Interviewer: The target is a Bacteroidota nucleotidyltransferase: MEPNALIIQKIKTFFLDKPVKKVYVFGSFARGEANENSDIDLYLELDYQQNTGLAFYGWFEQLKELLHVDVDLVTTNSASPYLKPFIEKDKRLVYERLS

The starting binder is this nanobody, numbered sequentially along its chain: EVQLVESGGGLVQAGGSLRLSCAASGFTSDDTITYWYRQAPGKEREWVAAISTGGRTLYADSVKGRFTISRDNSKNTVYLQMNSLKPEDTAVYYCNVLELYRGGRVEEYWGQGTQVTVSS

Here is the predicted structure of the unmutated complex.
């Protein structure tokens, strides 16, 4: 597994041109409890003023290839009420679009 | 066939400037991310800066304010303008490109590296 700092940098740069306002990590990776078998959990605030439909589908595979680990993507509007409190407790901002 | 050619390295005194170039050819996707990394003797390779196809940039804290990454799409070339150079910036600098495809495929390419030496 690549160092956590390199993983975070790759996530930031991946989303530079994507229609996403904010990206957070959560779960074991955000808590510093991840091991070589852990998924990386990402929580996305999409830019809903842009059409993100089909583009979203490729991101899972691109991130898996880029990071060499499985990646779970959850959006702020798709997270279940039961999952949200756990995400909000753990989440750590890694990318925010400035413009 | 994708090729990356770095150039612009050399010897410079502290406080000086250099501009590195990464000339690219052979890409079939217009969705790329270009990175500069550097590796000093006896140290691990470290990330320096990144630029997307759309021109958005990120910098490592150690170079922020001194280095500027830019691109010229007409030449398929990415530049790293390095100002206020310090001996600590001495390293081999590598261009690295990720080519992103909608189907999920990612291709990664590395240049051969260019030496930057900053003398005190």
């Amino acid at each position: 597994m690549e160092p956590n700092a390199l993983i975070i940098q790759k996530i930031k740069t991946f989303f530079l041109d994507k229609p996403v306002k904010k990206v957070y990590v959560f779960g074991s990776f955000a808590r510093g409890e991840a091991n070589e078998n852990s998924d990386i959990d990402l929580y996305l605030e999409l830019d809903y003023q842009q059409n993100t439909g089909l583009a979203f589908y490729g991101w899972f595979e691109q991130l898996k290839e880029l990071l060499h680990v499985d990646v779970d993507l959850v959006t702020t509007n798709s997270a279940s009420p039961y999952l949200k409190p756990f995400i909000e407790k753990d989440k750590r901002l890694v990318y925010e679009r400035l413009s | 066939e994708v090729q990356l050619v770095e150039s612009g390295g050399g010897l410079v005194q502290a406080g000086g400037s250099l501009r590195l170039s990464c000339a690219a050819s052979g890409f079939t996707s217009d969705d790329t991310i270009t990175y500069w990394y550097r590796q000093a003797p006896g140290k691990e390779r470290e990330w320096v800066a990144a630029i997307s196809t759309g021109g958005r940039t990120l910098y490592a804290d150690s170079v922020k304010g001194r280095f500027t990454i830019s691109r010229d799409n007409s030449k398929n070339t990415v530049y790293l303008q390095m100002n206020s150079l310090k001996p600590e910036d001495t390293a081999v600098y590598y261009c690295n490109v990720l080519e992103l495809y909608r189907g999920g495929r990612v291709e990664e390419y590395w240049g051969q590296g260019t030496q930057v030496t900053v003398s005190s």

All structures and binding effects here are computed, not measured.

The first candidate changes the binder's I to V at position 33, G to R at 54 and V to A at 106. What do the original residues touch?

Designer: I33 rests on target T13, the G54 backbone hydrogen-bonds to target D17, and V106 lies against target Q62 and E65. The candidate underperforms in silico, with no reliable pose. Shortening two nonpolar side chains may loosen the fit.

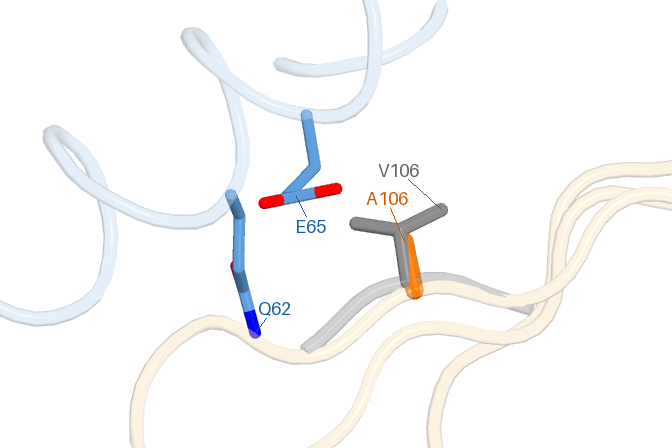
V to A at position 106 beside Q62 and E65, with the old side chain gray, the new one orange and target residues blue. Only one of the repeated predictions is pictured each time, with dashes for its possible hydrogen bonds; the text follows the consensus of the predictions, so the two can differ.

Interviewer: What about S to G at position 52, T to P at 53 and L to Y at 58?

Designer: In the binder's CDR2 loop, S52 and the T53 backbone hydrogen-bond to target D17. S52 also touches target L16, and L58 meets target K12 and L16. Predicted affinity falls sharply. The new placement is uncertain, but glycine lacks a hydroxyl and proline a backbone NH, so the aspartate may lose its partners.

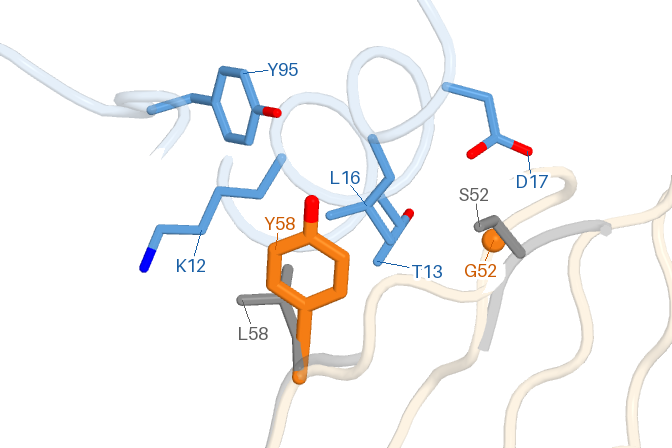
L to Y at 58 and S to G at 52, overlaid on the earlier pose near target K12, L16 and D17.

Interviewer: And L to D at position 58 with G to T at 104?

Designer: L58 covers target K12 and L16, while G104 only grazes the target helix around E61. This pair is predicted to diminish binding greatly. No dependable structure emerges, though a charge probably suits the target's leucine poorly.

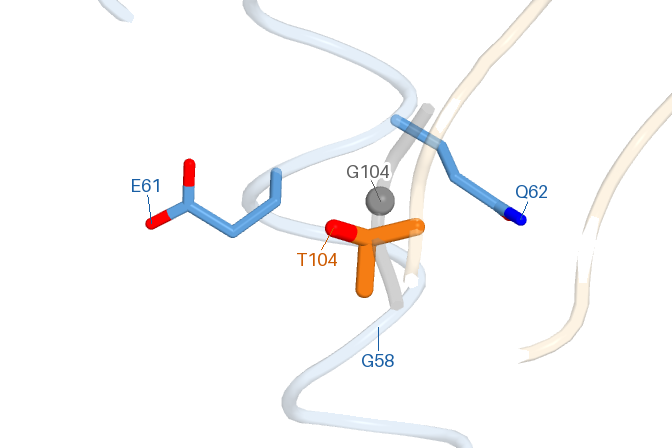
G to T at 104 near target G58, E61 and Q62.

Interviewer: Next come S to D at position 52, R to G at 56 and L to E at 58.

Designer: All three originals touch target L16, and R56 bonds to its backbone. Target D17 takes a hydrogen bond from S52 and a salt bridge from R56. Predicted affinity falls, so the starting design stays. The geometry is unresolved, but removing a positive charge and adding acids could repel that aspartate.

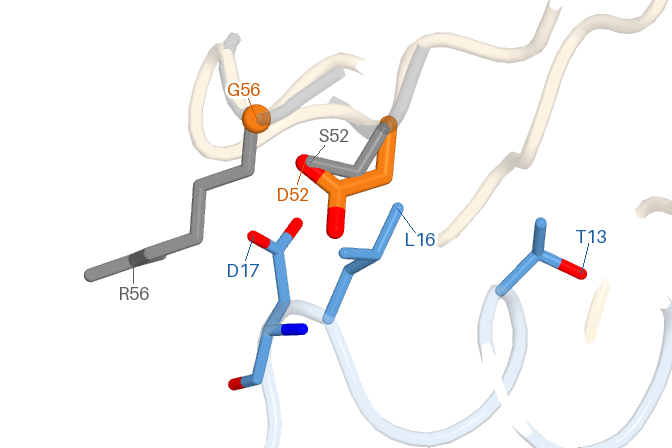
S to D at 52 and R to G at 56, overlaid on the earlier pose near target L16 and D17.

Interviewer: How about D to E at position 31, G to K at 54 and Y to F at 101?

Designer: D31 hardly reaches target K18, while the G54 and Y101 backbones bond to target D17 and Q62, respectively. This candidate outperforms in silico and becomes the best design so far. The longer E31 forms a salt bridge with target K18, K54 adds packing against target D17, and both backbone bonds survive. Either new contact could contribute.

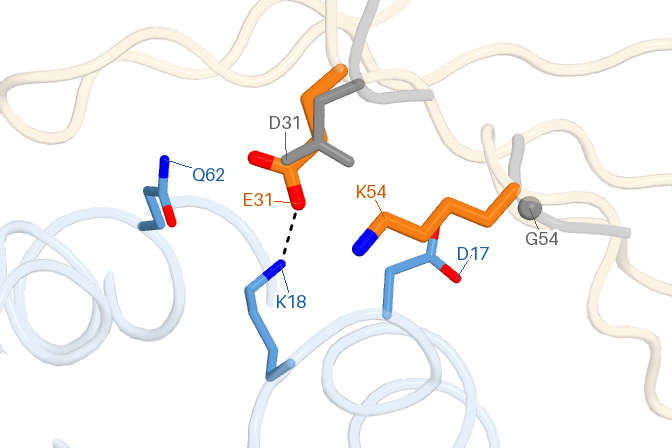
G to K at 54 and D to E at 31 beside target D17 and K18.

Interviewer: From there, what of I to V at position 33, K to R at 54 and L to V at 100?

Designer: I33 sits on target T13, K54 holds target D17, and L100 leans on target F14. Predicted affinity falls steeply, with no trustworthy pose. The valines may be too short to fill their sites, although arginine could share the blame.

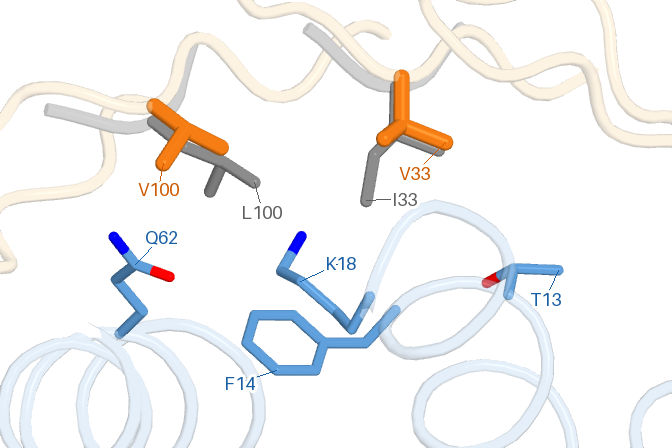
L to V at 100 and I to V at 33 near target T13 and F14.

Interviewer: And T to I at position 53 with G to P at 103?

Designer: The T53 backbone bonds to target D17, and G103 skims target Y57 and E61. The pair underperforms badly in silico. Without a clear structure, I can only suggest that proline distorts the CDR3 loop or isoleucine disturbs CDR2.

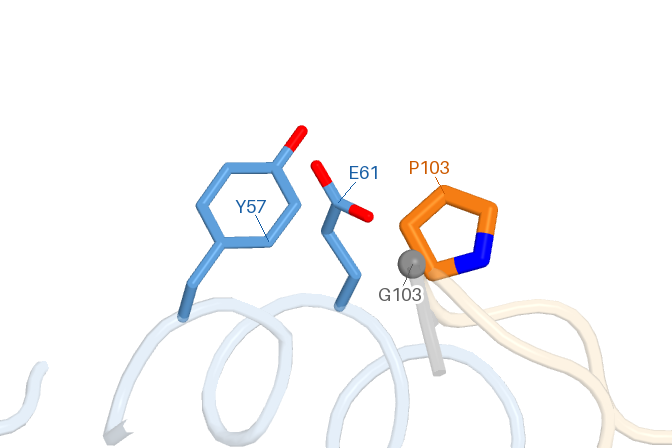
G to P at 103 near target Y57 and E61.

Interviewer: What happens with T to S at position 57 and L to D at 98?

Designer: T57 brushes target L16, and L98 rests against target L66. The substitutions are predicted to boost binding, and both carry forward. D98 keeps that contact and gains a salt bridge to target K10, a likely contributor since S57 remains peripheral. Binder L100 now reaches target Q62 and binder V106 reaches target L66, though binder Y35 loses its hydrogen bond to target T13.

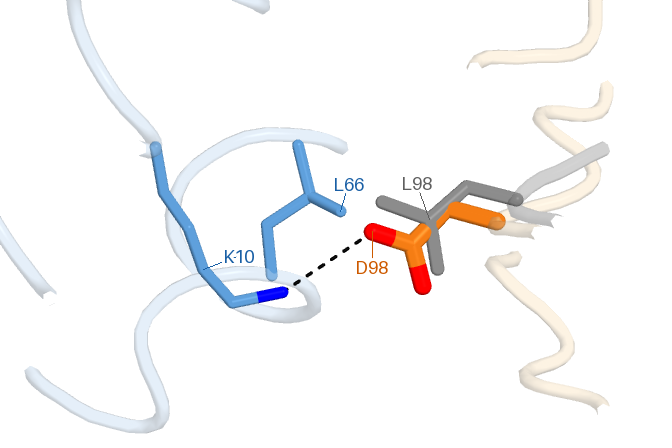
L to D at 98 beside target K10 and L66.

Interviewer: Then R to K at position 56, S to W at 57 and L to I at 100?

Designer: R56 touches target L16 and pairs with target D17, S57 makes little contact, and L100 meets target F14 and Q62. Predicted affinity rises, making this the best design so far. K56 trades the salt bridge for a hydrogen bond to the target L16 backbone, W57 stays marginal, and I100 keeps both partners. Binder Y35 regains its bond, while binder A50 and V106 ease off target T13 and L66, respectively. These exchanges don't clearly explain the gain.

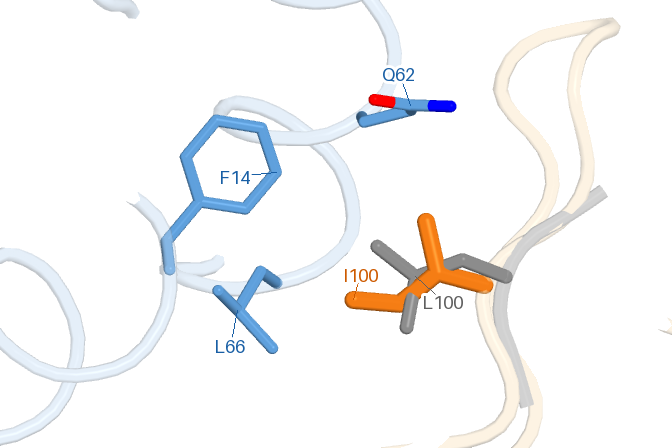
L to I at 100 among target F14, Q62 and L66.

Interviewer: How do E to D at position 31 and S to R at 52 fare?

Designer: E31 pairs with target K18, and S52 contacts target L16 and D17. The candidate underperforms by a wide margin in silico. D31 has no steady partner. R52 bridges to target D17 and bonds to the target F14 backbone, but approaches the like-charged target K18. The binder shifts, and its T53 and K54 release the aspartate. One new salt bridge apparently cannot replace that network.

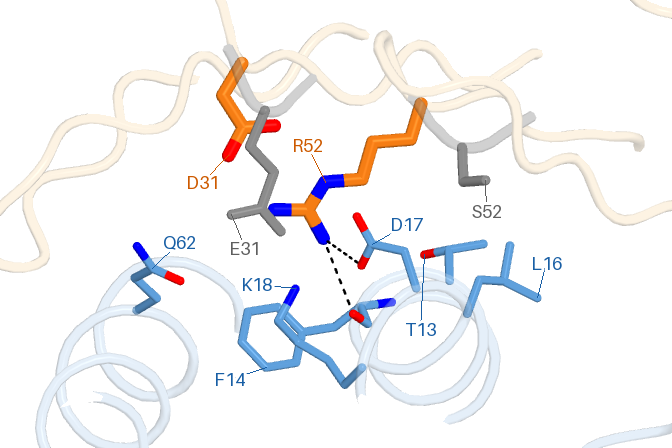
S to R at 52 and E to D at 31 near target F14, D17 and K18.

Interviewer: Consider A to L at position 50, S to Y at 52 and L to P at 58.

Designer: A50 grazes target Q9 and T13, S52 bonds to target D17, and L58 spans target K12, T13 and L16. A large fall in predicted affinity follows, with the placement unsettled. Bulkier residues may crowd the interface, and proline may disrupt its strand.

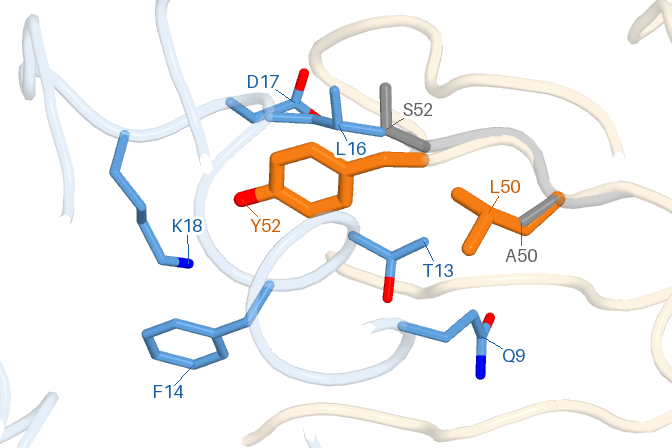
S to Y at 52 and A to L at 50, overlaid on the earlier pose near target Q9, T13 and D17.

Interviewer: What about K to D at position 54, L to E at 58 and I to P at 100?

Designer: K54 holds target D17, L58 covers the patch around target L16, and I100 meets target F14 and Q62. These changes are predicted to diminish binding severely. There is no credible pose, but repulsion from the aspartate and lost nonpolar packing are plausible causes.

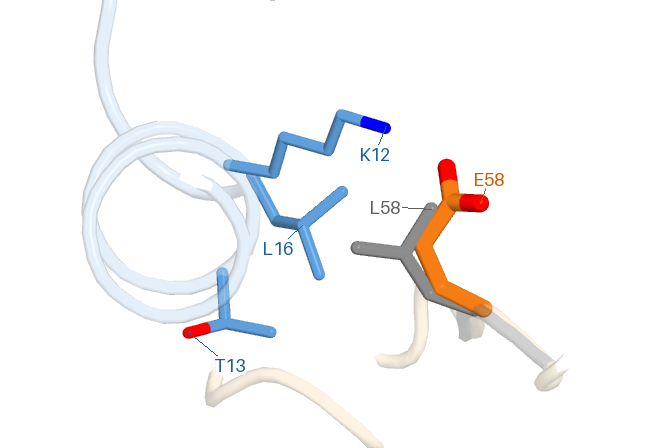
L to E at 58, overlaid on the earlier pose near target K12, T13 and L16.

Interviewer: And I to Y at position 33 with S to E at 52?

Designer: I33 contacts target T13, and S52 sits against target L16 and D17. Predicted affinity falls a long way. The arrangement is uncertain, but tyrosine may be too large, and glutamate would put one acid beside another.

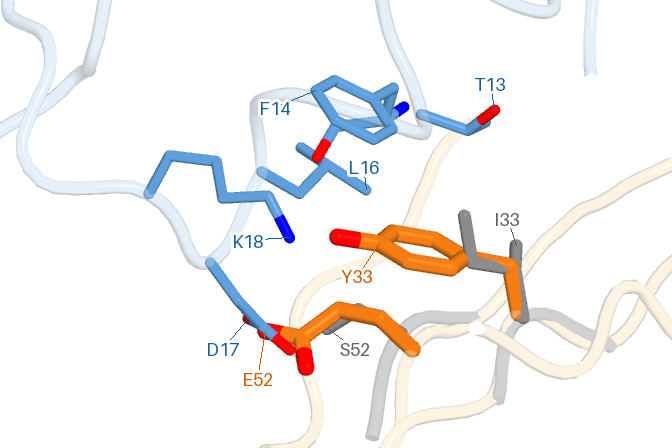
I to Y at 33 and S to E at 52, overlaid on the earlier pose near target T13 and D17.

Interviewer: Next are A to T at position 50, K to G at 56 and F to L at 101.

Designer: A50 lies near target Q9 and T13, K56 grips target L16, and the F101 backbone bonds to target Q62. In silico, this underperforms heavily and yields no reliable complex. Glycine removes the lysine side chain, which may matter, but its effect isn't isolated.

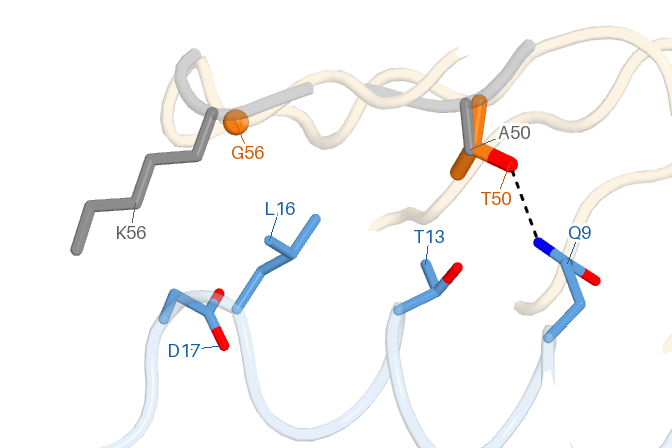
A to T at 50 and K to G at 56 near target Q9, T13 and L16.

Interviewer: What of L to I at position 58, D to L at 98 and R to H at 102?

Designer: L58 spans target K12, T13 and L16, D98 contacts target K10 and L66, and R102 skims target G58 and Q62. Predicted affinity falls. L98 keeps the packing without the salt bridge, I58 loses target T13, binder Y35 loses target Q9, and H102 stays peripheral. That fits a useful role for the acid at 98, without proving it.

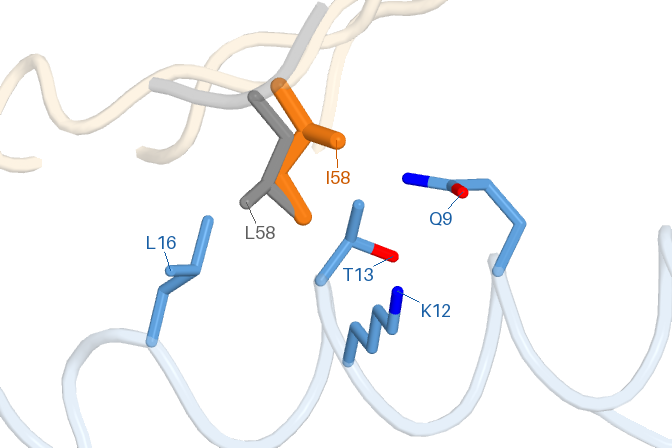
L to I at 58 beside target K12, T13 and L16.

Interviewer: How about Y to R at position 35, S to T at 52 and R to Q at 105?

Designer: Y35 engages target Q9 and T13, S52 engages target L16 and D17, and R105 brushes target E65. Predicted affinity is essentially unchanged, so the best design so far stays. R35 hydrogen-bonds to both of tyrosine's partners, T52 preserves serine's contacts, and binder Y37 reaches target L6. Losses may offset this: the binder's T53 backbone bond, its D98 salt bridge, and its L58 contact with target L16.

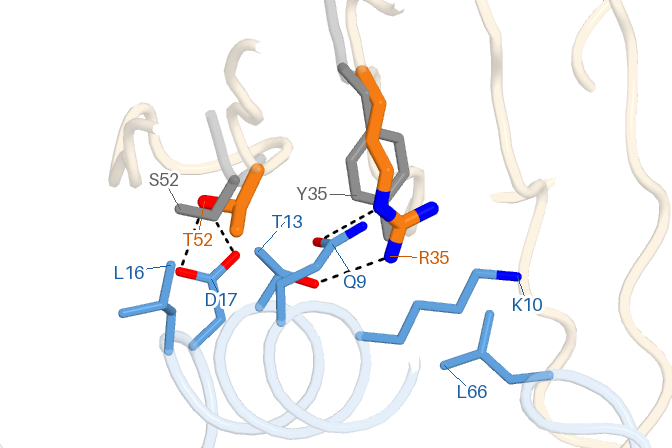
Y to R at 35 and S to T at 52 near target Q9, T13, L16 and D17.

Interviewer: And Y to T at position 35, T to G at 53 and G to L at 104?

Designer: Y35 lies across target Q9 and T13, the T53 backbone bonds to target D17, and G104 grazes target E61, Q62 and E65. The candidate is predicted to diminish binding markedly, leaving the pose in doubt. Threonine may lack tyrosine's reach, glycine may loosen CDR2, and leucine may crowd the target helix.

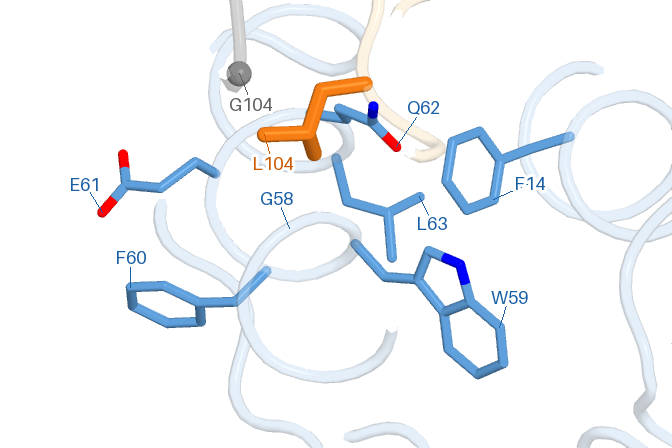
G to L at 104, overlaid on the earlier pose near target G58, E61 and Q62.

Interviewer: Which design is best overall?

Designer: The one carrying E31, K54, K56, W57, D98, I100 and F101. It far outperforms the start in silico, with moderate confidence in its modelled interface: EVQLVESGGGLVQAGGSLRLSCAASGFTSDETITYWYRQAPGKEREWVAAISTKGKWLYADSVKGRFTISRDNSKNTVYLQMNSLKPEDTAVYYCNVDEIFRGGRVEEYWGQGTQVTVSS

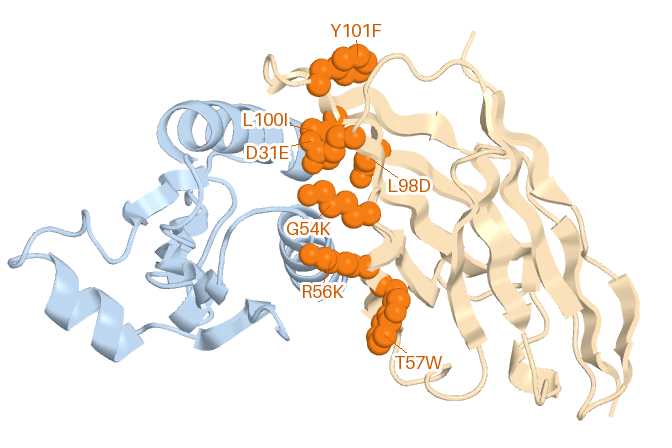
The final complex, with the target pale blue, the binder pale orange and side chains that differ from the start as orange spheres.

Interviewer: What does this target want from a binder?

Designer: The predictions favor surrounding target D17 with a small hydroxyl side chain at binder position 52 and backbone hydrogen bonds from 53 and 54. They favor acids facing the target's lysines: binder E31 for target K18, and binder D98 for target K10. Binder I33, Y35, W47, K56 and L58 cover the target helix from Q9 to L16, mostly through nonpolar packing. In CDR3, nonpolar I100 and V106 and the F101 backbone engage target F14, Q62 and E65.

They disfavor bulk or charge at binder position 52, acids at 58, glycine at 56, shortened nonpolar contacts and prolines in the binding loops. Because substitutions always come in groups here, each single-position preference remains an inference.